# Tuning a minibinder against a Massilia PEP-CTERM protein

The target is a PEP-CTERM sorting domain-containing protein from an unclassified Massilia, or possibly one domain of it: MRSFLKTLVLATAFAGSSAFAGTLTTQLHVDNGFVAYLSTSDTETGTAFGAGNNWGAGYVNTATLQAGQDYYLHIFAYDQGGIAGMLGQLSIDDEQHVFANGSQFLMTNAIHWKGNNSGFNGVYGDLTELGGNGAAPWGWQNVSSDTQWIWAGNADLNNQAYFSTKISAVRPAADVPEPASLALLGLGLVGLGLKRRRKA

The starting design is an 82-residue minibinder: MRVIETVQLADDIRLEVIETNEPGVKIIRVSVDDEPDDDRDEIIIVVDADGNPQYAAGDSGGELTRAEALRRVADYIESKRR

The site is a stretch of target strands carrying Val35, Phe76, Tyr78, Tyr162 and the run from Ala48 to Gly52, bordered by polar loop residues such as Asn53, Asn54 and Gln80. The binder meets it with strands 3 to 5 and nearby loops.

Every structure and binding outcome here is computed, and none has been tested in the lab. Each step modifies the current lead, initially the starting design.

## 1. N21F

With N21F installed, the design is predicted to be a far poorer binder. The binder's loop residue Asn21 hydrogen-bonds to target Gln160, while the phenylalanine variant yields no reliable pose. A ring with no polar group probably suits this polar spot badly. Asn21 stays.

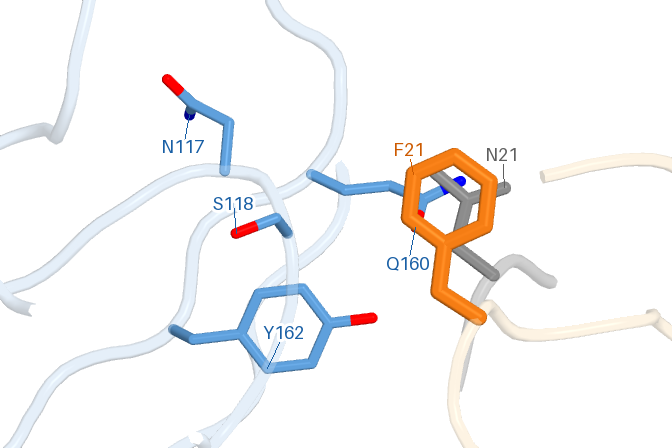
N21F near target Asn117, Ser118, Gln160 and Tyr162, with the old side chain gray, the new one orange and target residues blue. Throughout, dashed lines are the polar contacts of just the one model drawn; the discussion ignores those that don't recur across predictions.

## 2. A57D

With A57D in place, predicted binding falls sharply. Ala57, on binder strand 5, rests against target Ala51. With aspartate, the complex cannot be modelled with confidence, perhaps because a charge is costly beside that nonpolar methyl group. The change is dropped.

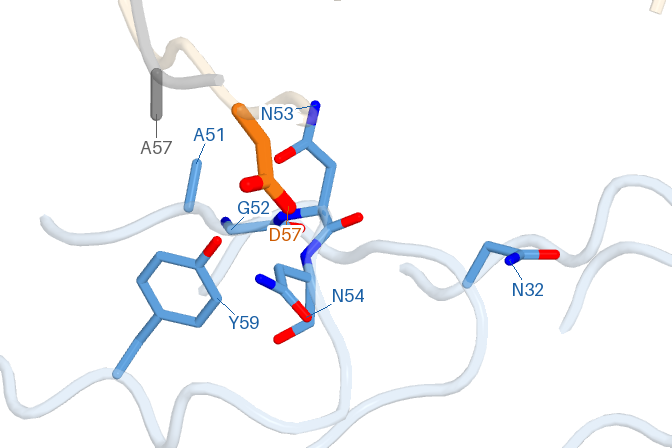
A57D laid onto the earlier pose, near target Ala51, Gly52, Asn53 and Asn54.

## 3. M1Y and I44L

When M1Y and I44L are combined, predicted binding suffers badly. In the lead, the binder's terminal Met1 touches target Tyr78 and Gln80, and Ile44 on strand 4 meets Gly52, Asn53 and Tyr78. The variant finds no convincing placement. Either new shape could disturb the fit around Tyr78, and both changes are discarded.

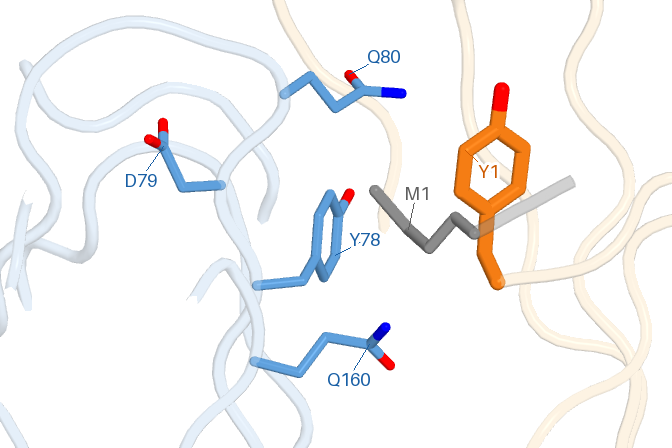
M1Y laid onto the earlier pose, near target Tyr78, Asp79, Gln80 and Gln160.

## 4. A56F

The modelled interaction between the target and the A56F variant benefits. Ala56, on binder strand 5, has no consistent target contact, whereas Phe56 lies across target Ala48, Phe49, Gly50 and Ala51.

Its binder neighbors give up some packing: Tyr55 with Phe49 and Gly50, and Ala57 with Ala51. The trade probably pays because glycine and alanine leave a shallow surface that a flat ring can cover. This becomes the current lead.

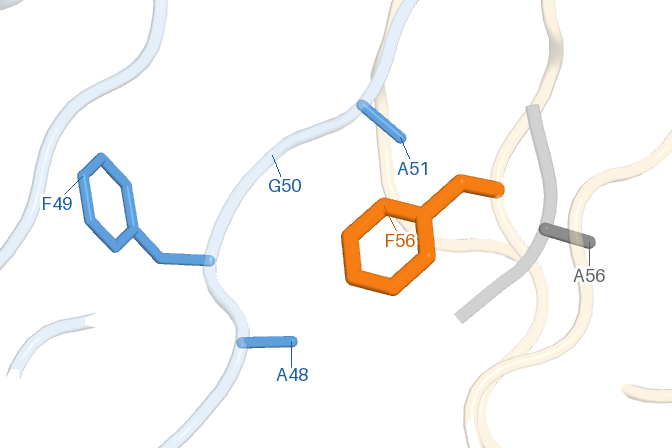
A56F beside target Ala48, Phe49, Gly50 and Ala51.

## 5. E22V

With E22V installed, the design is expected to be a much weaker binder. The binder's loop residue Glu22 hydrogen-bonds to target Thr45 and Tyr162 and leans on Phe76 and Tyr162. Valine leaves the pose uncertain, plausibly because it has neither the reach nor the polar tip. Glu22 stays.

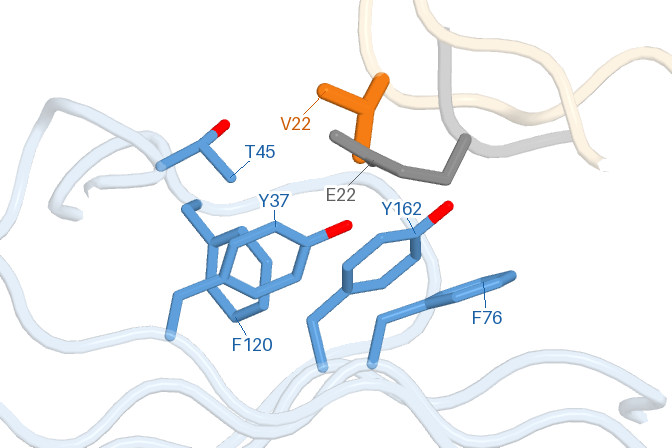
E22V near target Thr45, Phe76 and Tyr162.

## 6. E22K

With E22K in place, computed binding drops steeply, and no dependable pose emerges. Lysine is long enough to lie along the target's rings, but it reverses the charge and cannot accept hydrogen bonds from the hydroxyls of Thr45 and Tyr162. Together with valine, it suggests that the binder's carboxylate matters here. The lead is unchanged.

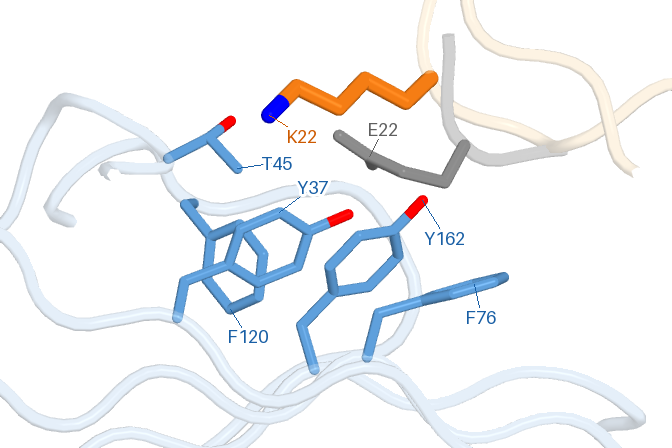
E22K laid onto the earlier pose, near target Thr45, Phe76 and Tyr162.

## 7. I27W

As for I27W, predicted binding suffers heavily. Ile27, on binder strand 3, sits against target Tyr78, and the tryptophan variant cannot be placed reliably. The indole may simply be too large for a space that isoleucine already fills. Ile27 stays.

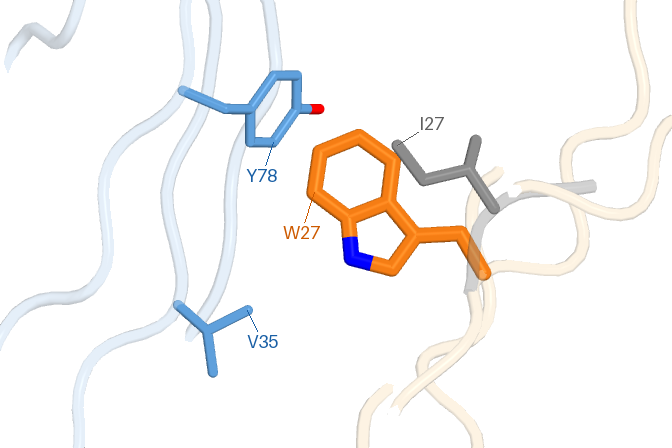
I27W laid onto the earlier pose, near target Val35 and Tyr78.

## 8. V46L and D59M

The interaction between the target and the V46L/D59M variant is predicted to deteriorate greatly. Val46, on binder strand 4, nestles against target Val35 and Ala48, while the binder's loop residue Asp59 only grazes Asn53 and Tyr59. No trustworthy pose results. Leucine could crowd a snug contact, or methionine could suit the polar edge poorly, and this pairing cannot tell us which. Neither is kept.

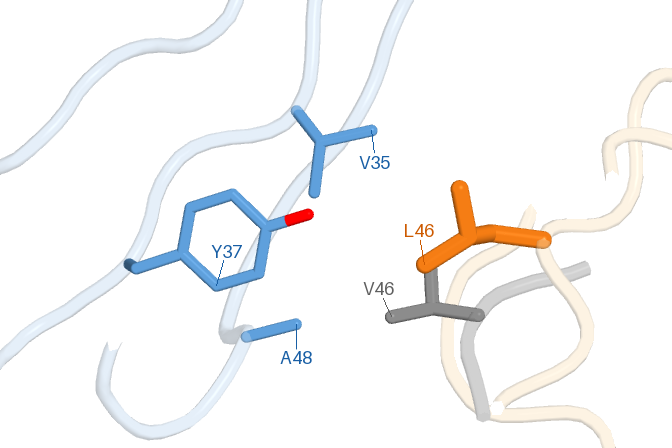
V46L laid onto the earlier pose, near target Val35, Tyr37 and Ala48.

## 9. E42R

With E42R installed, the design is predicted to be a far inferior binder. Glu42, on binder strand 4, lies against target Asn53 and hydrogen-bonds to it. Arginine swaps an acceptor for a longer, positively charged donor, which may explain why the variant has no credible pose. Glu42 stays.

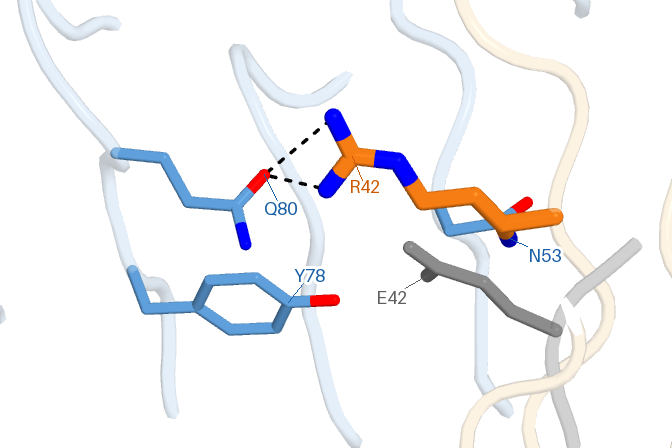
E42R near target Asn53, Tyr78 and Gln80.

## 10. A57M and G58E

With A57M and G58E in place, predicted binding falls. Binder position 57 makes no lasting target contact as either alanine or methionine. In the adjoining loop, Gly58 has a backbone hydrogen bond to target Tyr59, while Glu58 instead touches and hydrogen-bonds to Asn54. Binder Arg29 also gains a bond to target Gln80.

New hydrogen bonds do not guarantee a better design. The loop may need glycine's flexibility, though methionine could share the blame. Both changes are dropped.

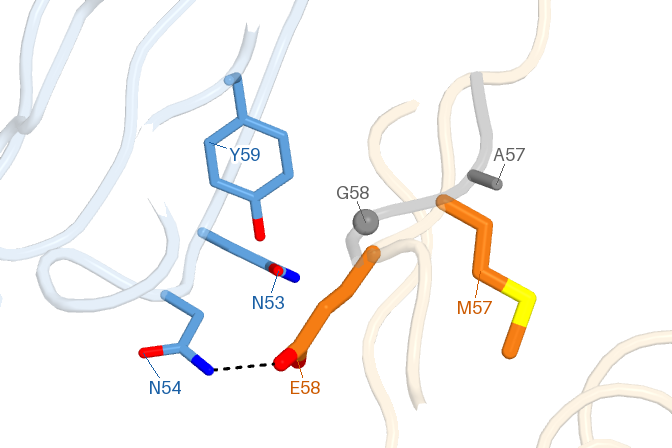
G58E and A57M near target Asn53, Asn54 and Tyr59.

## 11. E42Q

On the matter of E42Q, computed binding suffers severely, leaving no well-defined pose. Glutamine is nearly the size of the binder's Glu42 and could in principle still bond to target Asn53. Since arginine also fares badly, the carboxylate itself seems important. The lead keeps it.

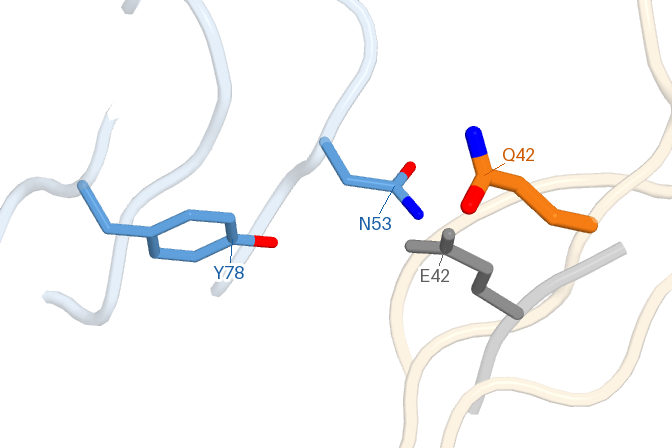
E42Q laid onto the earlier pose, near target Asn53 and Tyr78.

## 12. M1I

The predicted interaction between the target and the M1I variant benefits. Binder Met1 touches target Tyr78 and Gln80, but Ile1 just brushes Gln160, and the pose shifts. Binder Arg2 now meets Gln80 and Asn159, and Ile18 reaches Tyr78. Meanwhile Glu22 loses its packing with Phe76 and a hydrogen bond to Tyr162, and Val25 leaves Val35.

The contacts offer no clear reason for the gain, which may come from the overall repositioning. M1I joins the lead.

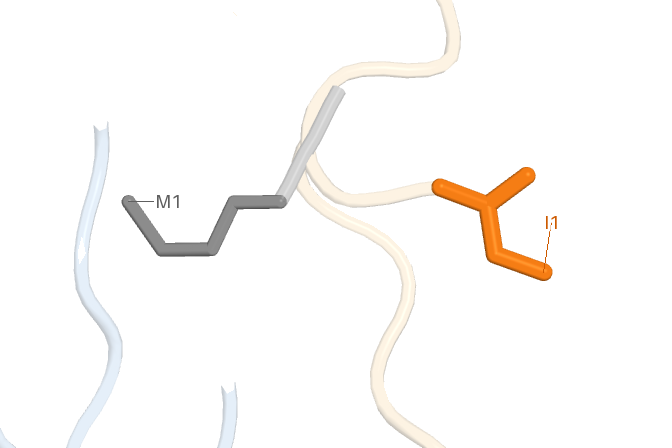
M1I with the old binder laid onto the new pose, and no target residue close enough to be drawn.

## 13. N21H and A57I

With N21H and A57I installed, the design is expected to be a superior binder. Binder Asn21 hydrogen-bonds to target Gln160, Tyr162 and the backbone of Asn117. His21 keeps a bond to Tyr162 and fits against Ser118, Gln160 and Tyr162. Ala57 skims target Ala51, while Ile57 has no stable contact.

The pose shifts again. Binder Ile1 settles onto Tyr78 and Gln80 and Glu22 returns to Phe76, while Arg2 and Ile18 lose their recent contacts. Histidine offers a ring that, unlike phenylalanine, can hydrogen-bond, but isoleucine may help too by favoring strand geometry. Neither can take sole credit, and both are carried forward.

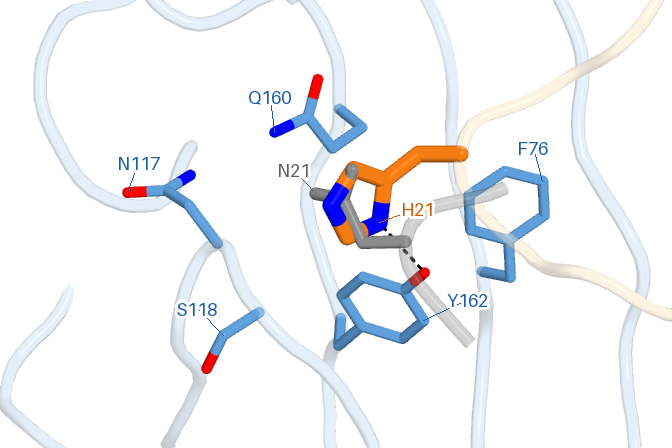
N21H near target Phe76, Asn117, Ser118, Gln160 and Tyr162.

## 14. F56L

With F56L in place, modelled binding plunges. Binder Phe56 covers target Phe49, Gly50 and Ala51, but leucine keeps no steady hold on them. Binder Val46 also loses Tyr37, and Gln54 its bond to the Ala48 backbone. Glu42 rearranges its hydrogen bonds and Tyr55 gains Ala48, evidently without compensating. This patch seems to need a flat ring, beyond mere hydrophobicity. Phe56 stays.

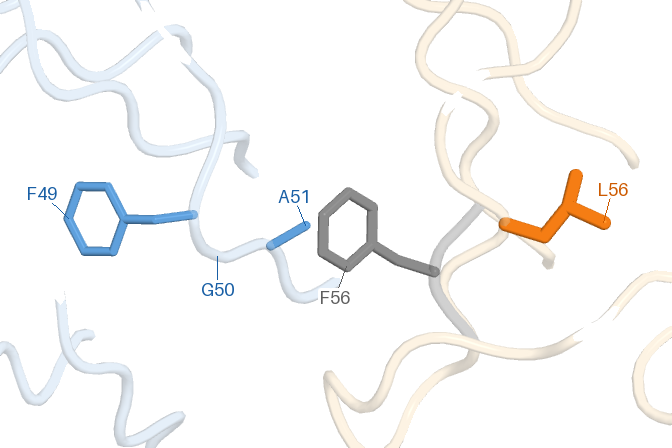
F56L beside target Phe49, Gly50 and Ala51.

## 15. G58A and D59G

When G58A and D59G come together, predicted binding suffers. Binder Ala58 retains the glycine's backbone bonds to target Asn53 and Tyr59 and adds packing against Gly52 and Asn53. Phe56 also picks up Ala48. Gly59 keeps the backbone bond to Tyr59 but loses those that Asp59 makes to Asn53 and Asn54.

Moving the glycine along by one position may strain or loosen the loop, though the two effects cannot be separated. Neither change is kept.

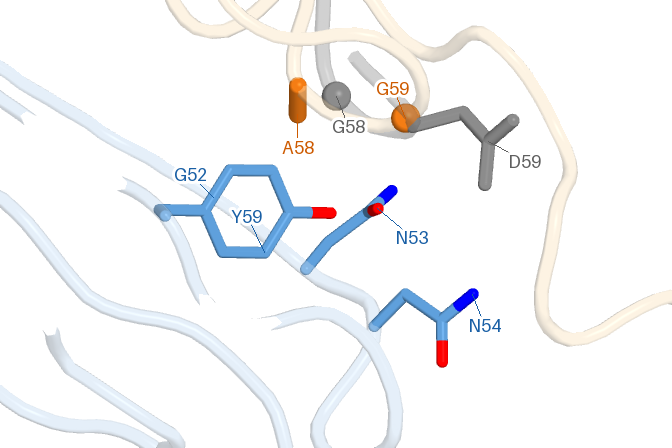
G58A and D59G near target Gly52, Asn53, Asn54 and Tyr59.

## 16. H21T and D59T

The interaction between the target and the H21T/D59T variant is predicted to be largely unaffected. Binder Thr21 packs less widely than histidine, against target Gln160 alone, but bonds to Tyr162 through both side chain and backbone. Glu22 adds a backbone bond there too.

Binder Thr59 preserves the backbone bonds to Asn53 and Tyr59 while losing the bond to Asn54. That bond looks dispensable, unless the two changes offset each other. The current lead stands.

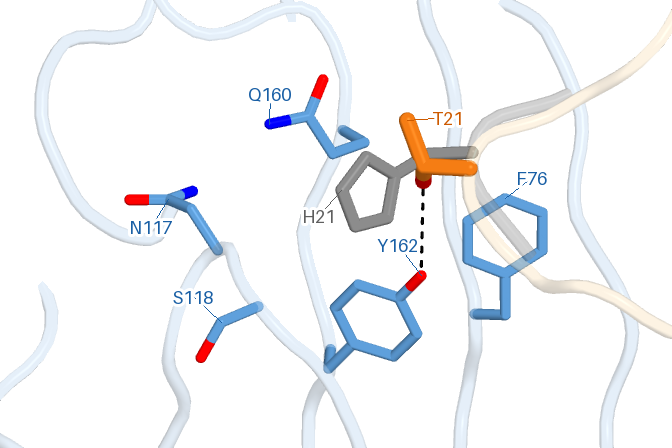
H21T near target Ser118, Gln160 and Tyr162.

## 17. F56Y

With F56Y installed, the design is predicted to be a roughly equivalent binder. Binder Tyr56 still covers target Gly50 and Ala51, though it loses Phe49, and its hydroxyl finds no target partner. This supports the idea that the ring is what counts. Phe56 is retained.

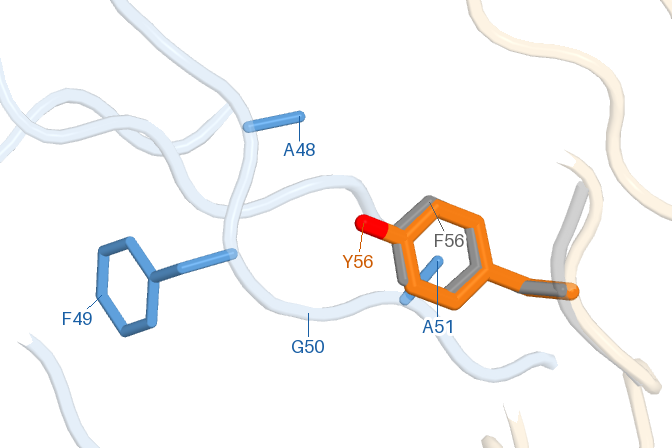
F56Y beside target Ala48, Phe49, Gly50 and Ala51.

## The final design

The best design carries M1I, N21H, A56F and A57I. It has a confidently modelled interface and is predicted to bind far better than the start.

Its sequence is: IRVIETVQLADDIRLEVIETHEPGVKIIRVSVDDEPDDDRDEIIIVVDADGNPQYFIGDSGGELTRAEALRRVADYIESKRR

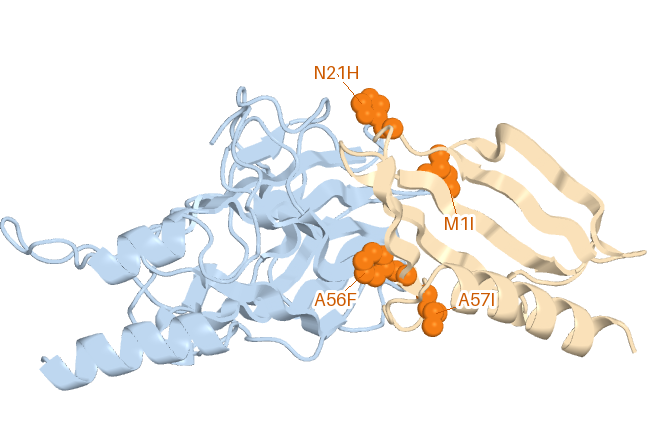
The final complex, with the target pale blue, the binder pale orange and side chains that differ from the start as orange spheres.

## What this target wants

The predictions favor an aromatic ring, phenylalanine or tyrosine, at binder position 56 to cover target Gly50 and Ala51. Alanine and leucine do less well. Beside it, compact nonpolar binder residues carry the packing: Val25, Ile27, Ile44 and Val46 against target Val35, Phe76, Tyr78 and the Ala48 to Gly52 strand. Isoleucine is preferred over methionine at binder position 1.

At the edges, the models favor binder Glu22 facing target Tyr162 and Glu42 facing Asn53. Binder position 21 suits a side chain that can hydrogen-bond, such as histidine or threonine. Gly58 and the backbone of residue 59 hold target Asn53 and Tyr59, and both variants that replace this glycine fare worse, although each carries another change.

On the binder, the predictions argue against replacing either glutamate, even with glutamine at 42, and against phenylalanine at 21, tryptophan at 27 or aspartate at 57.